Review of a nanobody design against a YolD-like protein

The target is a YolD-like protein from Acholeplasma laidlawii, possibly just one domain of it. The site combines the end of a helix and its following loop with a nearby strand and further loop residues.

Target sequence: MRPYTDRGIIKYSPFDGLAGFVDMMQELRYRLNKKPKPELQEDKLEDMDRIMKSAIQDNKQVTIMYLDDGYVYEYKGFITKLDEINRLLFIDKIKYEINNVIDIIIE

Starting nanobody: QVQLQESGGGLVQPGGSLRLSCAASGTGFGDDSMGWYRQAPGKERELVASINFRGNTNYAESVEGRFTISRDNVKNTLYLQMNSLKPEDTAMYYCRDYETDSWGQGTQVTVSS

Computed backbone of the complex, before any changes:
Amino acid sequence: MRPYTDRGIIKYSPFDGLAGFVDMMQELRYRLNKKPKPELQEDKLEDMDRIMKSAIQDNKQVTIMYLDDGYVYEYKGFITKLDEINRLLFIDKIKYEINNVIDIIIE
Amino acid sequence: QVQLQESGGGLVQPGGSLRLSCAASGTGFGDDSMGWYRQAPGKERELVASINFRGNTNYAESVEGRFTISRDNVKNTLYLQMNSLKPEDTAMYYCRDYETDSWGQGTQVTVSS
């Protein structure tokens, strides 16, 4: 991937030296690599809801894909709590907001 | 923080039975999702059985029909009833609380030929 700066202002100071420039370029690359939140179709959302409930019923491990600050991560574990009122999904000891989950599969 | 202590392991003949216990202390384990794992020498630790917050269970294929996971919330104790034991069941058995990611020290099960 090539970095570009046509929408940004790259700031650095001579007194910050090379370290300040490297930090600024790293922050720029972090921002440029962010992925937008995907639009999930209604049938996908219904499928994920069915998968979550099936995994709880059968006590099967799941792998989720979730979005955090523009980056997609995976986690594999057991669903330990589901709070439909607050839209929270707990897997092992980790709390996830359901709105940030973009895929879930049963292992 | 939950502290877990396994017990009930030992030496048993093939076809025999053992009941493992995992006592929880500190904050009680309540309806926590819990599991039993085992690790034989030279092998990876593997899931044997688990029970979730709604009481639903799951078993490894190699133990299904022979092992039963259960718990007693009054005693804060998780159990693994192991029947029809085979030499391949020989391993160190560990208890895990998923919600706190806590593990016990393990209890040895040895099924002698």

Numbering runs sequentially along each chain, not by an antibody scheme. Every structure and binding outcome here was computed, and none was measured.

At the start, the binder's CDR2 lay against target I56, Q57 and N59 and reached across to I79, T80 and K81. CDR3 met target F78, T80, D92 and K93. Each variant was made from the running best and compared with it.

1. S33D and I51P changed binder S33 in CDR1, which rested on target T80, and I51 in CDR2, which grazed target N59. The variant was predicted to bind far worse, and no reliable pose emerged. Aspartate may have put charge in a tight spot, or proline, which lacks a backbone NH, may have disturbed the strand entering CDR2.

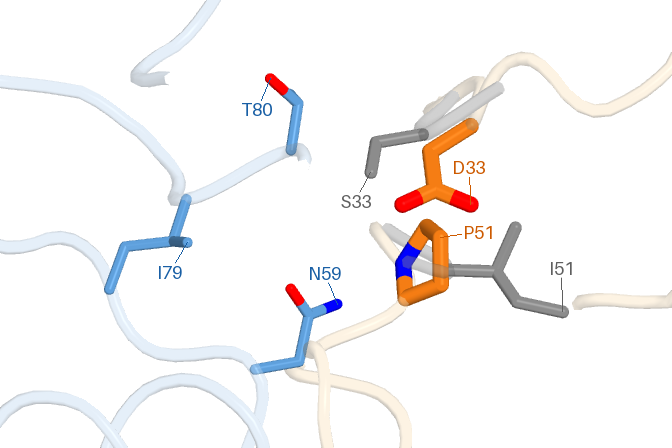
S33D and I51P on the earlier pose near target N59, I79 and T80, with old side chains gray, new ones orange and target residues blue. In every panel, a dashed line is a polar contact in that particular model; some don't hold up in repeat predictions, and the text doesn't count them.

2. N58R replaced an asparagine hydrogen-bonded to the backbone of target N59, while Y98Q replaced a CDR3 tyrosine lying on target F78 and D92. The calculation strongly disfavored the pair and could not place the binder with confidence. Arginine may have been repelled by nearby target K60, and glutamine offered F78 no ring.

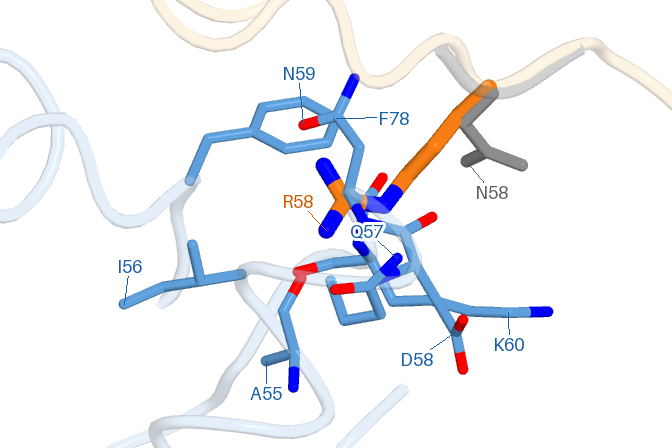
N58R on the earlier pose, near target N59, K60 and F78.

3. F53N and Y98D replaced two aromatics: binder F53 had covered target I56, I79, T80 and K81, and Y98 had covered target F78 and D92. By the model, binding became far less likely, with no dependable pose. The small polar replacements probably buried too little surface, and the aspartate risked repulsion from target D92.

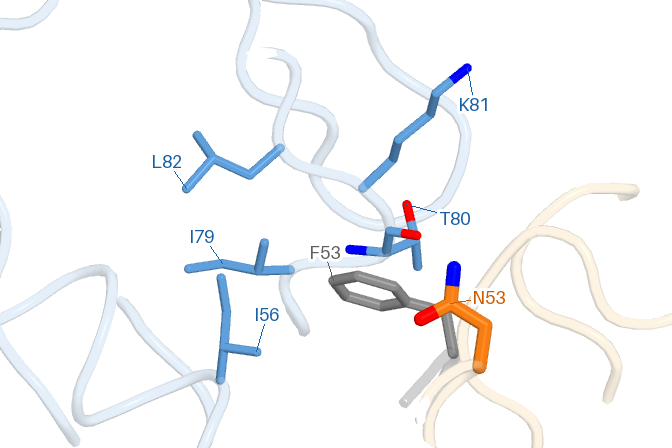
F53N on the earlier pose, near target I56, T80 and K81.

4. N56Q and N58A altered two CDR2 asparagines. Binder N56 had hydrogen-bonded to the backbone of target I56 and Q57, and binder N58 to that of target N59. Predicted binding fell sharply, and the pose became uncertain. Such bonds need precise reach, so glutamine may have been too long, while alanine had no polar group to offer.

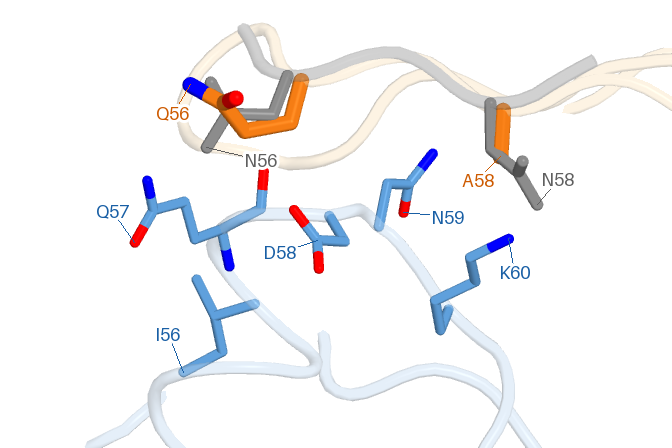
N56Q and N58A beside target I56, Q57 and N59.

5. R54L changed an arginine that only brushed target I56, and Y98H changed the tyrosine on target F78 and D92. This variant was predicted to bind better and became the running best. Binder L54 packed on target I56, while H98 kept the F78 contact and a backbone hydrogen bond to target K93 but left D92. Binder S50 also reached F78, although F53 lost target I79 and N58 lost its bond to target N59. Leucine plausibly suited the nonpolar isoleucine, and histidine preserved a ring, but neither swap was tested alone.

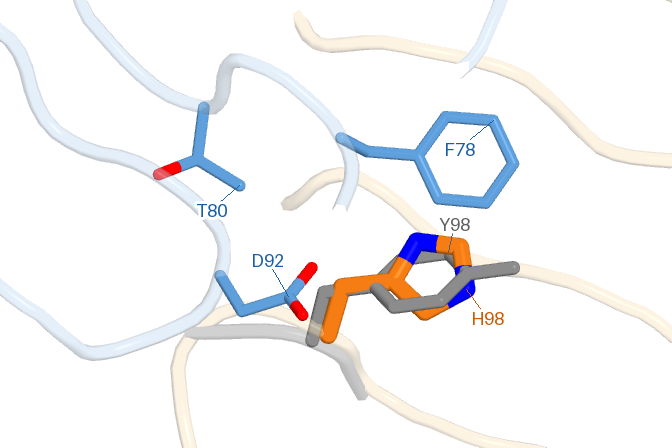
Y98H beside target F78, T80 and D92.

6. F53Y added a hydroxyl to the ring on target I56, T80 and K81, and N58D put a charge on the residue touching target N59. The calculation favored the pair, and both were carried forward. Binder Y53 kept the same packing partners, while binder D58 stayed on N59 and formed a salt bridge with target K60. That charge pairing was a likely contributor, though the tyrosine may also have helped.

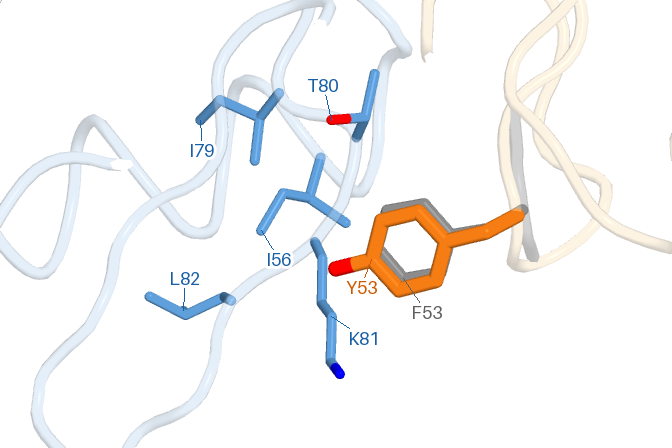
F53Y beside target I56, T80, K81 and L82.

7. N52L replaced an asparagine that hydrogen-bonded to the backbone of target I56 and leaned on target N59; T100Y enlarged a residue at the fringe of target K93. The result was far less likely to bind, by the model, and had no trustworthy pose. Leucine's side chain cannot hydrogen-bond, which may have left the target backbone unpartnered, though tyrosine's bulk could also have interfered.

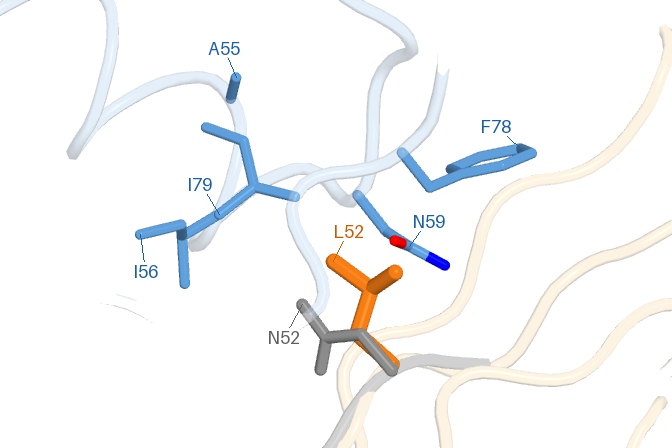
N52L on the earlier pose, near target I56 and N59.

8. T57R changed a threonine that skimmed target D58 and N59, and H98M changed the histidine on target F78. Much worse binding was predicted. Binder R57 remained peripheral and M98 still touched F78. Binder S50 lost F78, while Y53 gained a hydrogen bond to the backbone of target L82. A flexible chain may have fitted F78 less well than a ring, but these small shifts hardly explained so large a drop.

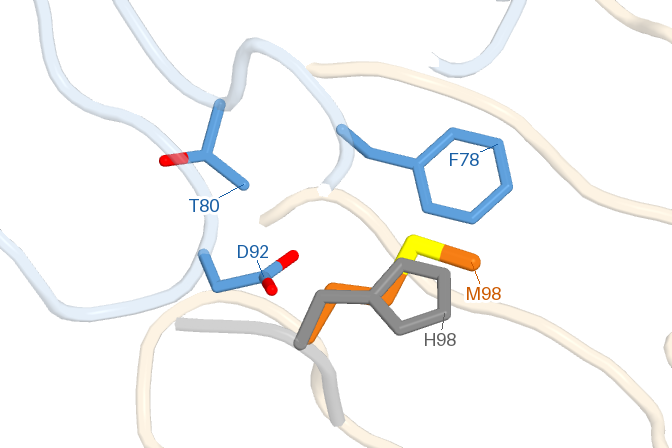
H98M beside target F78, T80 and D92.

9. S50R enlarged a serine that hydrogen-bonded to target N59 and touched target F78, while L54G removed a side chain now only lightly against target I56. The variant was heavily disfavored by the calculation, which found no convincing pose. Arginine probably overfilled the serine's space, and glycine may have loosened CDR2.

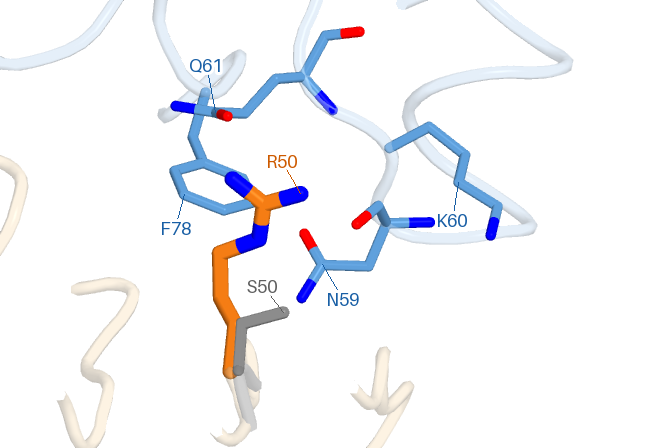
S50R on the earlier pose, near target N59, K60 and F78.

10. Y53F took the hydroxyl off the ring on target I56, T80 and K81, and L54N made its neighbor, at the edge of target I56, polar. The model rated binding far less likely and gave no secure pose. Phenylalanine had been tolerated earlier, so the loss may have reflected asparagine's poor match to isoleucine, or both swaps together.

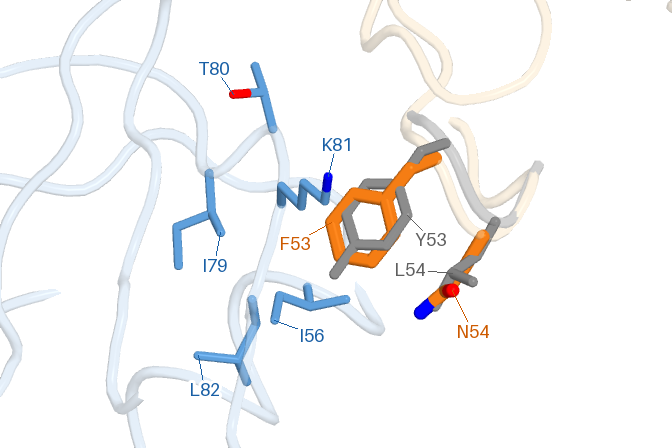
Y53F and L54N beside target I56, T80 and K81.

11. S50F put a ring in place of the serine against target N59 and F78, and D101T removed an acid resting on target K93. This pair was predicted to bind much worse, with its placement unresolved. As with arginine, crowding at binder position 50 was plausible, as was weaker attraction to the lysine.

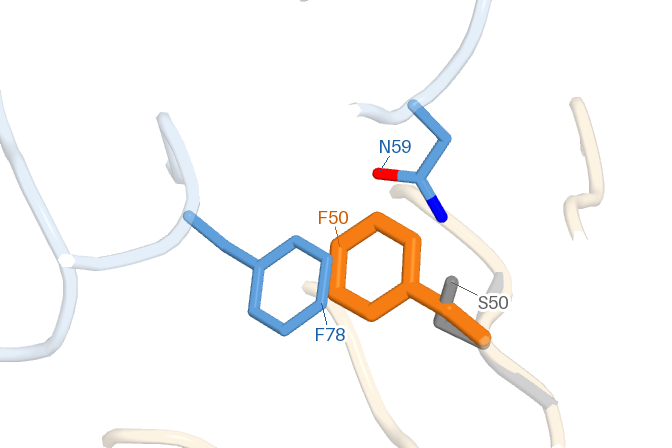
S50F on the earlier pose, near target N59 and F78.

12. Y53F, at the ring covering target I56, T80 and K81, was paired with H98N, at the histidine on target F78. The calculation came out strongly against them, and no firm pose was found. Asparagine can mimic some of histidine's hydrogen bonding but not its ring packing, which may have mattered alongside the missing hydroxyl.

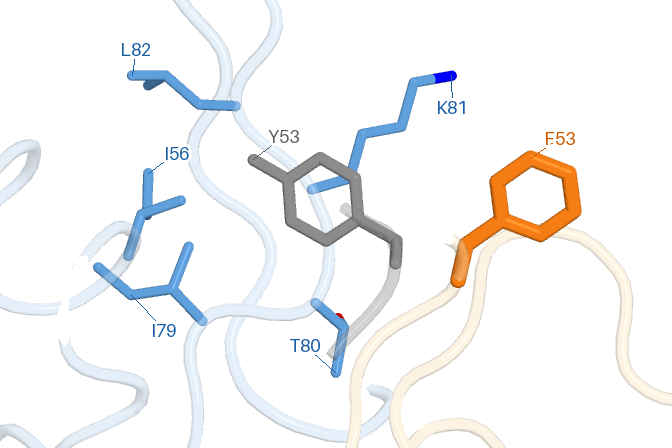
Y53F on the earlier pose, near target I56, T80, K81 and L82.

13. Y53K and L54K placed lysines where the tyrosine had met target I56, T80 and K81 and the leucine had skirted I56. Binding was far less likely, by the model, and the pose was unreliable. Flexible positive side chains were probably a poor match for an isoleucine with a lysine close by.

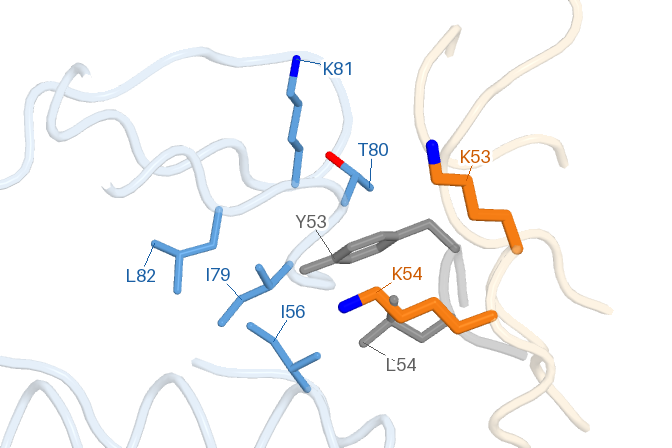
Y53K and L54K on the earlier pose, near target I56 and K81.

14. H98Q and E99T changed the CDR3 residues lying on target F78 and T80, respectively. The prediction was for far worse binding. Binder Q98 still met F78, but T99 only grazed target T80, D92 and K93. Binder S50 lost F78 and its backbone bond to target N59, although Y53 again bonded to target L82. Looser packing around F78 and T80 may have unsettled the neighboring contacts.

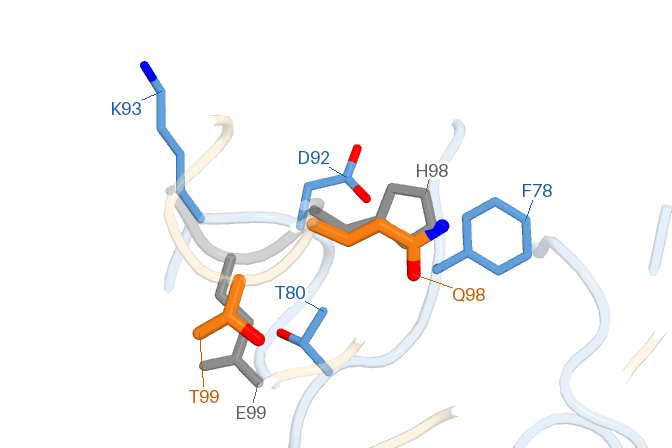
H98Q and E99T beside target F78, T80, D92 and K93.

15. D58G removed the binder aspartate that touched target N59 and paired with K60, and T100I changed the threonine at the margin of target K93. The calculation disfavored this variant, though less severely than the preceding one. Binder G58 made only glancing contact with target D58 and N59, and I100 stayed marginal. Losing the salt bridge was the likeliest cost.

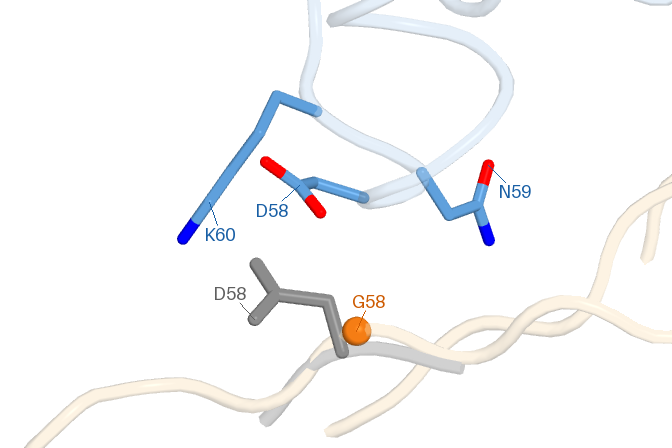
Binder D58G beside target D58, N59 and K60.

16. Y53F again trimmed the ring on target I56, T80 and K81, while D58E lengthened the acid paired with target K60. The variant was predicted to bind far worse and yielded no credible pose. It differed from variant 5, which did dock, only in having glutamate for asparagine at binder position 58. This suggested that length mattered there as well as charge.

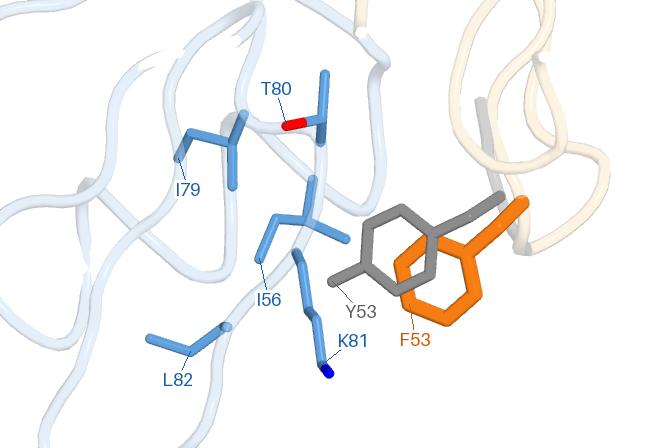
Y53F on the earlier pose, near target I56, T80 and K81.

17. R96K changed an arginine that had begun in a salt bridge with target D92 but now scarcely reached it, and E99N changed the glutamate on target T80. By the model, this variant was more likely to bind, and it became the running best. Binder K96 had no lasting target contact, N99 stayed on T80, and Y53 hydrogen-bonded to the backbone of target L82. A shorter, neutral residue may have sat more comfortably near target D92. The L82 bond had also appeared in disfavored variants, so it was not sufficient alone.

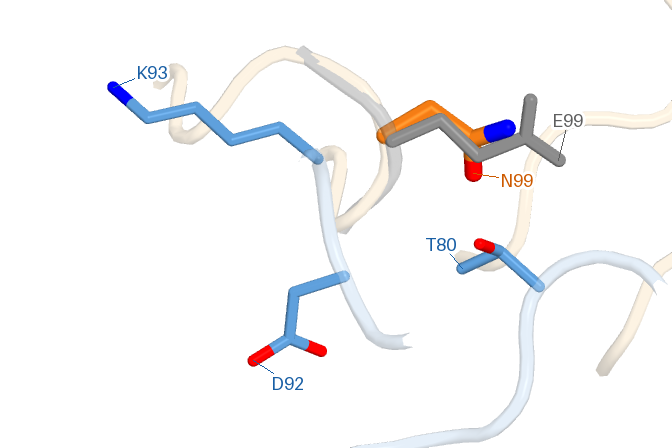
E99N beside target T80, D92 and K93.

Variant 17 was the best overall, carrying F53Y, R54L, N58D, R96K, Y98H and E99N. It was predicted to bind far better than the start, with a confidently modelled interface.

Final nanobody: QVQLQESGGGLVQPGGSLRLSCAASGTGFGDDSMGWYRQAPGKERELVASINYLGNTDYAESVEGRFTISRDNVKNTLYLQMNSLKPEDTAMYYCKDHNTDSWGQGTQVTVSS

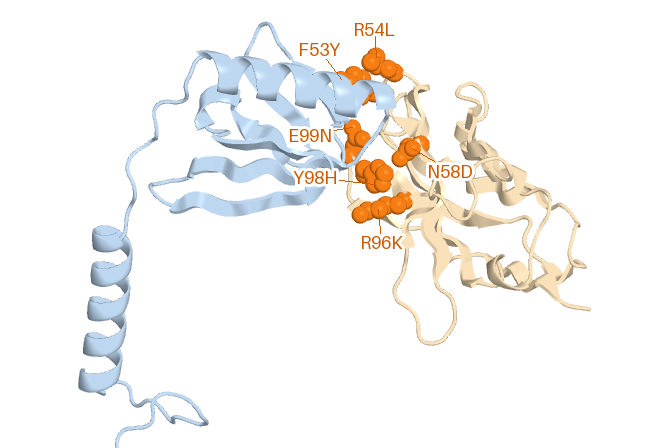
The final complex, with the target pale blue, the binder pale orange and side chains changed from the start as orange spheres.

Because swaps came in pairs, the preferences for single positions were inferences. Along target I56 to K60, the predictions favored compact polar residues on the binder: S50 bonding to N59, N52 and N56 bonding to the target backbone, and aspartate at 58 facing K60. Over target I56, T80 and K81 they favored tyrosine at binder position 53, its hydroxyl within reach of the L82 backbone, with leucine beside it at 54. Target F78 was best served by histidine at 98 alongside framework L47, target T80 by binder S33 and N99, and target K93 by binder D101 and the backbone of H98.

The predictions went against variants with bulk at binder position 50, leucine at 52, lysine or asparagine at 53 and 54, or no ring at 98, and against arginine, glutamate, alanine or glycine at 58.